The target is a DUF4258 domain-containing protein from Bacillota.

Target sequence: MSAKVIKAFRKRIEENVKKLFKEGSVKWDPHALAELDNDDITTEEVKAAIDSIELIELYWTHGYYSPKCLLYISIPGKPHTHIVTILSDTHVYVKTGYIVSDAKKFKSDGKTRVKDFEK

Starting nanobody, numbered sequentially along the chain: QVQLVESGGGSVQAGGSLRLSCAASGNTSSVFAVGWFRQAPGKEREGVAALIVFVFLRYYADSVKGRFTVSLDNAKNTVYLQMNSLKPEDTALYYCAASLNKDTSRVLRPDNYAYWGQGTQVTVSA

Co-folded model of the target and the binder:
């Protein structure tokens, strides 16, 4: 959506997410827990790998200040993984997480969206 | 297309505290920054505090730094100004405003802001 905003604020968003994770200020949506469990990923593995995150995309919903952040995360022993978060002043809300498995959506690096899917 | 409504103003003795609220509705997803401004009689409107809403970067005028805090409650689409250690010189009409301009160098300047609330009065007696 906003490549200009990502370019300007990538590091700050990533550092805010890392800081809140390390402080234990994380709230897990039940959907995220279920999806991660289906992919054999524990919340402890996500926390341990948090320094590897890279911001891929930002998605705004009309009427809300804060976007969803699509983050790449490198978890040892797992394929490419995404988590989707909402960042607040006090917490990171993990809305979903999953192994990136669909080459129609993302390239083999797990970070670059394939344009045809955006249709 | 952003609507802003301030509340929380009132009268307080010097040294006291107030919390102002700025409730937003409409196309808030397009908002880059929310700012607090104030205007005392016979003076120009001045920037007090500002927040870059999605990264929580905070900016303050030197006169309020350490005393005022700007924050956001995402669930309520509401930005707050916590004003502590109030002084008579803080007496003014306080406005919240929203900017779509992605330029951080002007976040405390009134001309950077497109949407304004009606204002809420703060009076600090000695």
């Amino acid at each position: 959506m906003s490549a200009k905003v990502i370019k300007a604020f990538r590091k700050r968003i990533e550092e805010n997410v890392k800081k809140l994770f390390k402080e234990g200020s994380v709230k897990w949506d039940p959907h995220a827990l279920a999806e991660l469990d289906n992919d054999d990923i524990t919340t402890e593995e996500v926390k341990a790998a948090i320094d590897s995150i890279e911001l891929i995309e930002l998605y705004w919903t009309h009427g809300y200040y804060s976007p969803k952040c699509l983050l790449y995360i490198s978890i040892p022993g797992k394929p490419h993984t995404h988590i989707v978060t909402i960042l607040s002043d006090t917490h990171v809300y993990v809305k979903t997480g999953y192994i990136v498995s669909d080459a129609k959506k993302f390239k083999s690096d797990g970070k670059t969206r394939v344009k045809d899917f955006e249709k | 297309q952003v609507q802003l409504v301030e509340s929380g103003g009132g009268s307080v003795q010097a040294g006291g505290s107030l919390r102002l609220s700025c409730a937003a509705s409409g196309n808030t997803s397009s908002v880059f920054a929310v700012g607090w401004f104030r205007q005392a009689p016979g003076k120009e409107r001045e920037g007090v505090a500002a927040l870059i809403v999605f990264v929580f970067l905070r900016y303050y005028a030197d006169s309020v730094k350490g005393r005022f805090t700007v924050s956001l409650d995402n669930a309520k689409n509401t930005v707050y100004l916590q004003m502590n250690s109030l002084k008579p010189e803080d007496t003014a009409l306080y406005y919240c405003a929203a900017s779509l301009n992605k330029d951080t160098s002007r976040v405390l300047r009134p001309d950077n802001y497109a949407y304004w609330g009606q204002g809420t009065q703060v009076t600090v007696s000695a």

Every structure and every change in binding described here comes from computation rather than measurement.

## Design 1: position 53

The Val53 to Asn variant is expected to bind far more weakly than the parent, the starting nanobody. Val53, in CDR2, rests against the target's Tyr65, whereas the variant has no dependable modelled complex. A polar amide may be a poor substitute for a compact, branched side chain beside this aromatic ring.

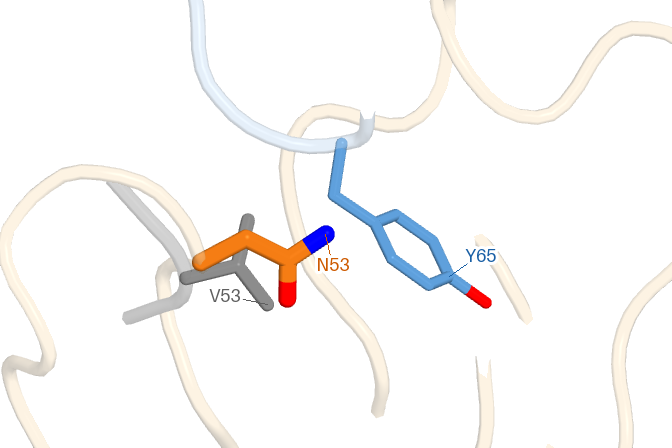
Val53 to Asn beside Tyr65, with the old side chain gray, the new one orange and the target's residues blue. Each close-up shows one of several predicted models, with close polar atoms joined by dashes; the text goes by what most predictions agree on, which may be fewer bonds.

## Design 2: position 53

With Val53 to Thr, the binder is predicted to bind the target more avidly. Thr keeps the contact with the target's Tyr65, and the binder's Ser29 gains one with the target's His62. Thr is polar but shaped like Val, which suggests that shape matters here, although its hydroxyl shows no new hydrogen bond to the target. This design becomes the parent.

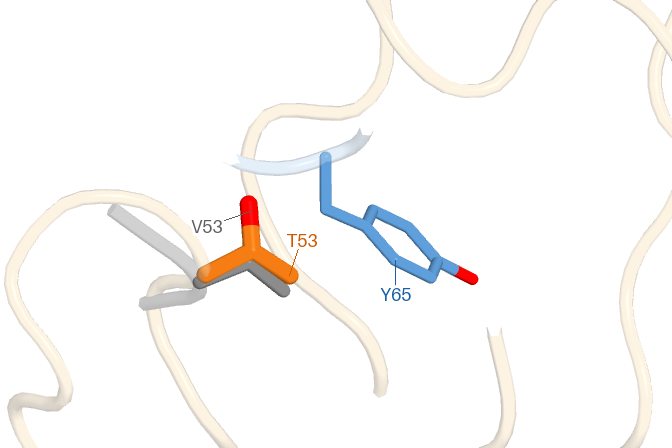
Val53 to Thr beside the target's Tyr65.

## Design 3: positions 29, 56 and 102

The variant with Ser29 to Leu, Phe56 to Arg and Lys102 to Gln looks, in prediction, like a far worse binder than the parent. In the parent, Ser29 (CDR1) touches the target's Trp60 and His62, Phe56 (CDR2) its Leu87, Ser88 and Asp89, and Lys102 (CDR3) its Met1 and Val5. The variant cannot be placed reliably, and with all three loops altered, no single replacement can be blamed.

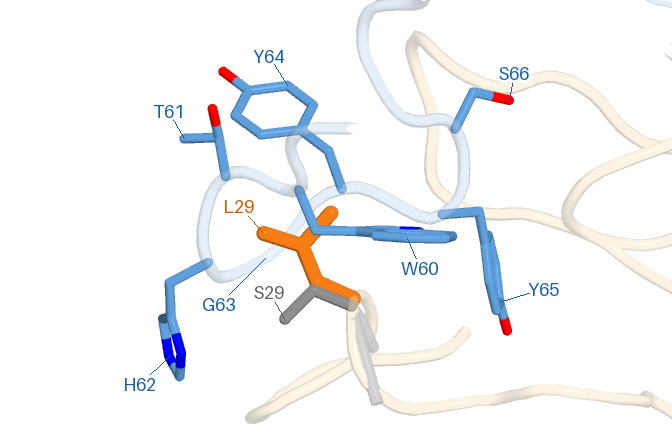
Ser29 to Leu near the target's Trp60 to Ser66, with the variant laid onto the parent's pose.

## Design 4: positions 29, 55 and 56

Once Ser29 to Gln, Val55 to Phe and Phe56 to Lys are made, the predicted interaction is severely undermined. The parent's Val55 lies against Phe9 and Ile13 of a target helix, and its backbone hydrogen-bonds to the target's Asn16. No credible complex emerges for the variant. Crowding at 29 or 55, or losing the ring at 56, could each contribute.

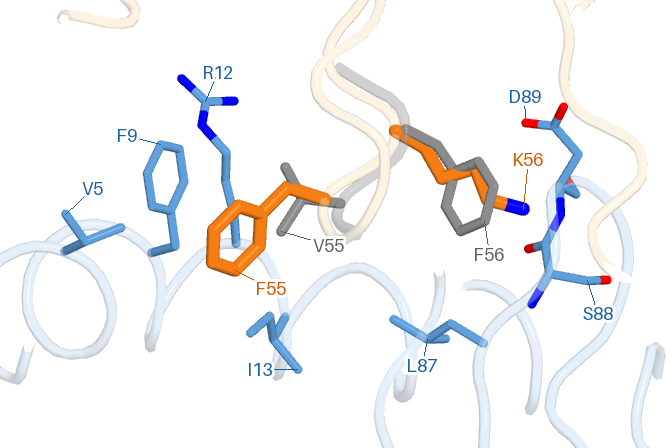
Val55 to Phe and Phe56 to Lys, overlaid on the parent's pose, near the target's Phe9, Ile13 and Leu87 to Asp89.

## Design 5: position 102

Once Lys102 to Phe is introduced, the modelled interaction persists essentially unaltered. Lys touches the target's Met1 and Val5, while Phe reaches its Lys4, Ala8 and Phe9. One set of packing contacts seems to be traded for another of similar worth, so the parent keeps Lys102.

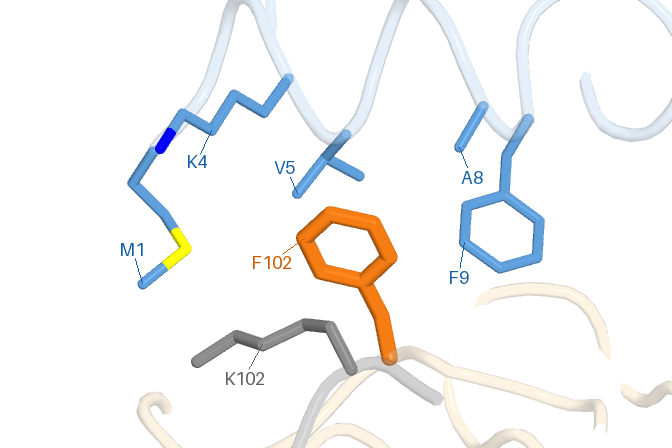
Lys102 to Phe among the target's Met1, Lys4, Val5, Ala8 and Phe9.

## Design 6: positions 53, 56 and 58

The variant with Thr53 to Asp, Phe56 to Tyr and Arg58 to Lys is expected to bind far more weakly than the parent. It has no trustworthy placement, so the fate of Arg58's salt bridge to the target's Asp89 is unknown. Asp53 is a plausible culprit, since it resembles the unfavorable Asn and would put a charge against the target's Tyr65, but it is not tested alone.

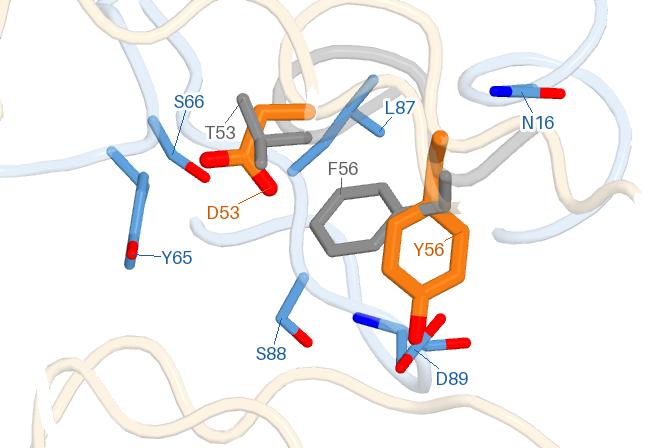
Phe56 to Tyr and Thr53 to Asp, overlaid on the parent's pose, near the target's Tyr65, Ser66 and Leu87 to Asp89.

## Design 7: position 29

With Ser29 to Tyr, the binder is predicted to bind far less avidly. Ser sits against the target's Trp60 and His62, and with Tyr the complex no longer models convincingly. An aromatic partner might seem suited to those rings, but there is probably too little room.

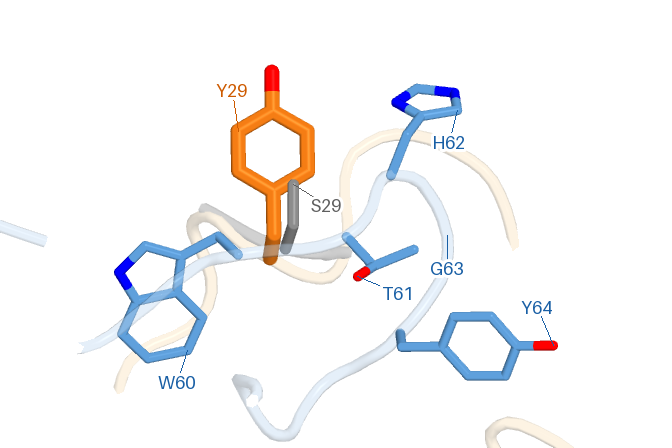
Ser29 to Tyr near the target's Trp60 to Tyr64.

## Design 8: position 29

The Ser29 to Thr variant looks like a far worse binder than the parent in the prediction. Thr keeps the hydroxyl and adds only a methyl group, yet no reliable arrangement against the target's Trp60 and His62 remains. Every larger residue tried here accompanies a steep decline, suggesting a tight space or a loop shape that depends on Ser.

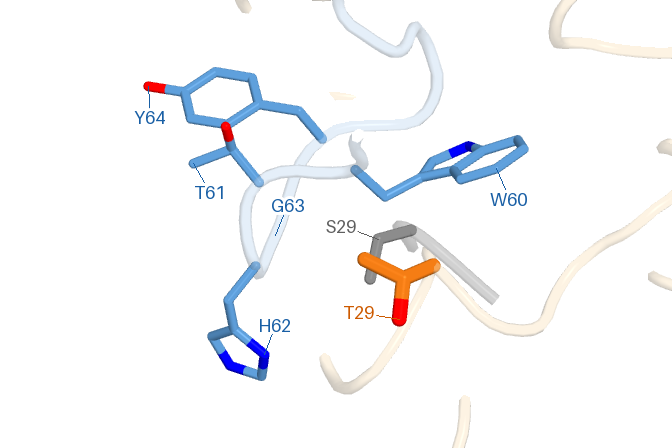
Ser29 to Thr near the target's Trp60 to Tyr64.

## Design 9: positions 27, 54 and 58

Once Asn27 to Val, Phe54 to Thr and Arg58 to Asn are made, the computed interaction is badly undermined. In the parent, Asn27 hydrogen-bonds to the target's His62, Phe54 nestles among its Phe9, Ile13, Trp60 and Pro67, and Arg58 pairs with its Asp89. The variant, whose placement is uncertain, gives up an amide, a hydrophobic ring and a charge together, so their costs cannot be separated.

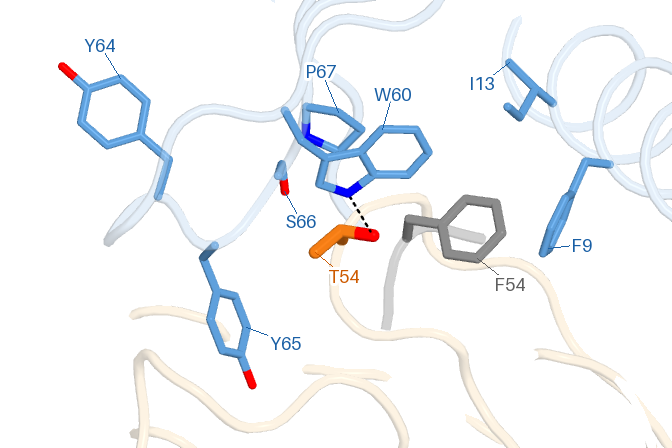
Phe54 to Thr among the target's Phe9, Ile13, Trp60 and Pro67.

## Design 10: positions 28, 32 and 56

Once Thr28 to Ile, Phe32 to Tyr and Phe56 to Leu are introduced, the predicted interaction weakens sharply. In CDR1 of the parent, Thr28 hydrogen-bonds to the target's backbone at Gly63 and Tyr64 and touches its Tyr65, while Phe32 meets its Met1 and Phe9. Ile cannot make those side-chain bonds, Tyr adds a hydroxyl to a nonpolar contact, and Leu lacks a flat ring. Without a dependable complex, the cause stays open.

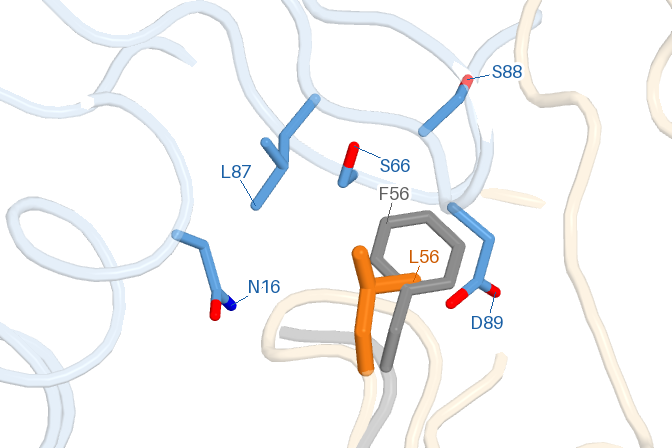
Phe56 to Leu near the target's Asn16, Ser66 and Leu87 to Asp89.

## Design 11: positions 28, 56 and 58

The variant with Thr28 to Val, Phe56 to Tyr and Arg58 to Lys is predicted to bind more strongly than the parent. Val28 gives up Thr's hydrogen bonds but lies against the target's Gly63, Tyr64 and Tyr65. Tyr56 retains the ring's packing and adds hydrogen bonds to the target's Ser66 and the backbone of its Leu87. Lys58 preserves the salt bridge to the target's Asp89.

Elsewhere, the binder's framework residue Asn74 gains hydrogen bonds to the target's backbone at Tyr65 and Ser66, while Asn27 and Ser29 lose touch with the target's His62. The gain belongs to the combination, and all three replacements pass into the new parent. Tyr56 and Lys58 also appear in design 6, which deepens the suspicion of Asp53 there.

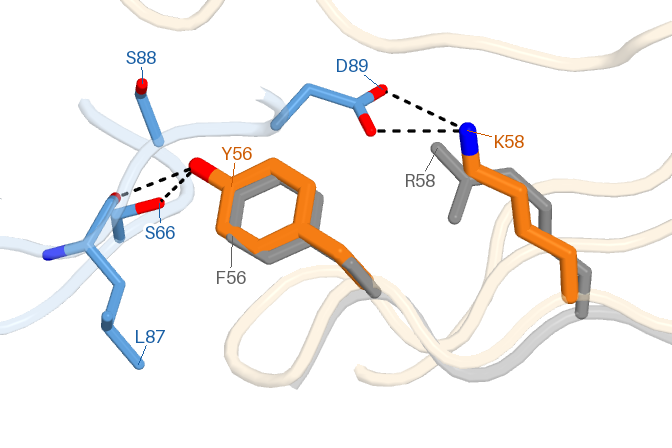
Phe56 to Tyr and Arg58 to Lys beside the target's Ser66, Leu87, Ser88 and Asp89.

## Design 12: positions 28, 31 and 57

With Val28 to Ile, Val31 to Thr and Leu57 to Met, the binder is expected to bind far less avidly. The parent's Val28 and Val31 both touch the target's Tyr65, and Leu57 leans on its Arg12. These modest changes leave no convincing complex. Ile28 also occurs in design 10 and may be too bulky, though neither design isolates it.

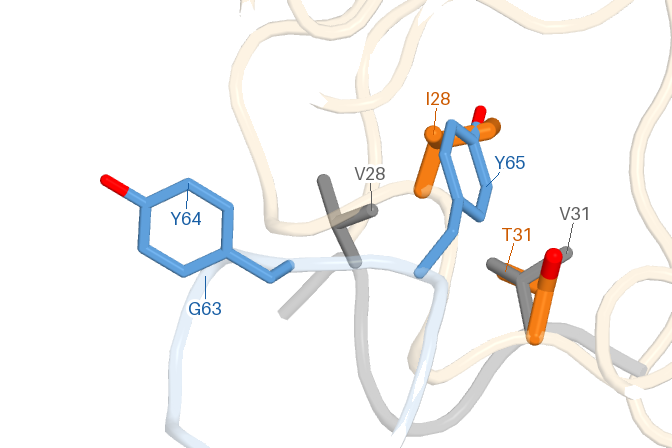
Val28 to Ile and Val31 to Thr, overlaid on the parent's pose, beside the target's Gly63, Tyr64 and Tyr65.

## Design 13: position 32

The Phe32 to His variant is predicted to be a worse binder than the parent. Phe lies against the target's Phe9, whereas His only grazes its Met1, and the binder's Phe54 loses contact with the target's Ile13. The smaller, more polar ring probably loosens this hydrophobic cluster.

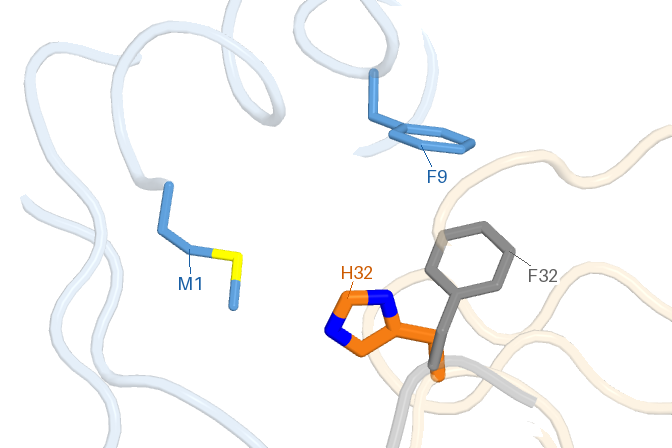
Phe32 to His near the target's Met1 and Phe9.

## Design 14: position 54

Once Phe54 to Pro is made, the modelled interaction is greatly undermined. Phe reaches the target's Val5, Phe9, Ile13, Trp60 and Pro67, but Pro reaches only Trp60. The binder's Lys102 also leaves the target's Val5. New contacts from the binder's Thr53, Tyr56 and Asn74 to the target's Tyr64 and Ser66 apparently cannot make up for the missing ring.

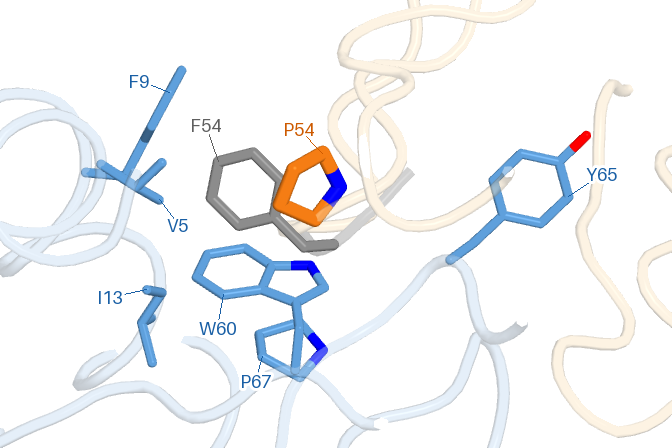
Phe54 to Pro among the target's Val5, Phe9, Ile13, Trp60 and Pro67.

## Design 15: position 102

Once Lys102 to Glu is introduced, the predicted interaction strengthens. Glu keeps the contact with the target's Val5 and adds hydrogen bonds to the side chain and backbone of its Ser2. A carboxylate can accept these bonds, unlike Lys or Phe, which plausibly explains the gain. This replacement is kept.

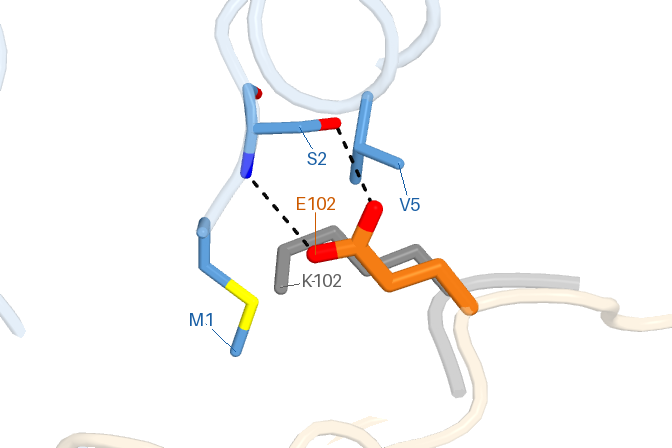
Lys102 to Glu beside the target's Met1, Ser2 and Val5.

## What the target wants

Design 15 is the best overall, with a confidently modelled interface and far stronger predicted binding than the starting nanobody. It carries Thr28 to Val, Val53 to Thr, Phe56 to Tyr, Arg58 to Lys and Lys102 to Glu.

Final sequence: QVQLVESGGGSVQAGGSLRLSCAASGNVSSVFAVGWFRQAPGKEREGVAALITFVYLKYYADSVKGRFTVSLDNAKNTVYLQMNSLKPEDTALYYCAASLNEDTSRVLRPDNYAYWGQGTQVTVSA

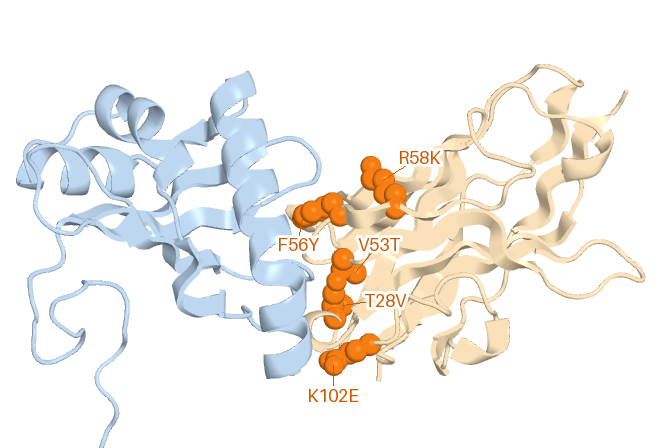
The final complex, with the target pale blue, the binder pale orange and side chains that differ from the start as orange spheres.

The predictions favor compact side chains around the target's Tyr65, namely the binder's Val28, Val31 and Thr53, backed by framework residues Ala24, Val34 and Leu72. They favor Ser at 29 against the target's Trp60, and Phe at 32 and 54, alongside Val55, on the hydrophobic patch around the target's Phe9. The favored polar partners are Tyr56 and Asn74 for the target's Ser66, a positive charge at 58 for its Asp89, and Glu102 for its Ser2. Support for the choices at 28, 56 and 58 comes only from combined replacements.

The predictions argue against enlarging Ser29, placing Asn or probably Asp at 53, and exchanging Phe32 or Phe54 for smaller or more polar residues. Ile at 28 and non-aromatic residues at 56 also warrant caution, though neither is tested alone.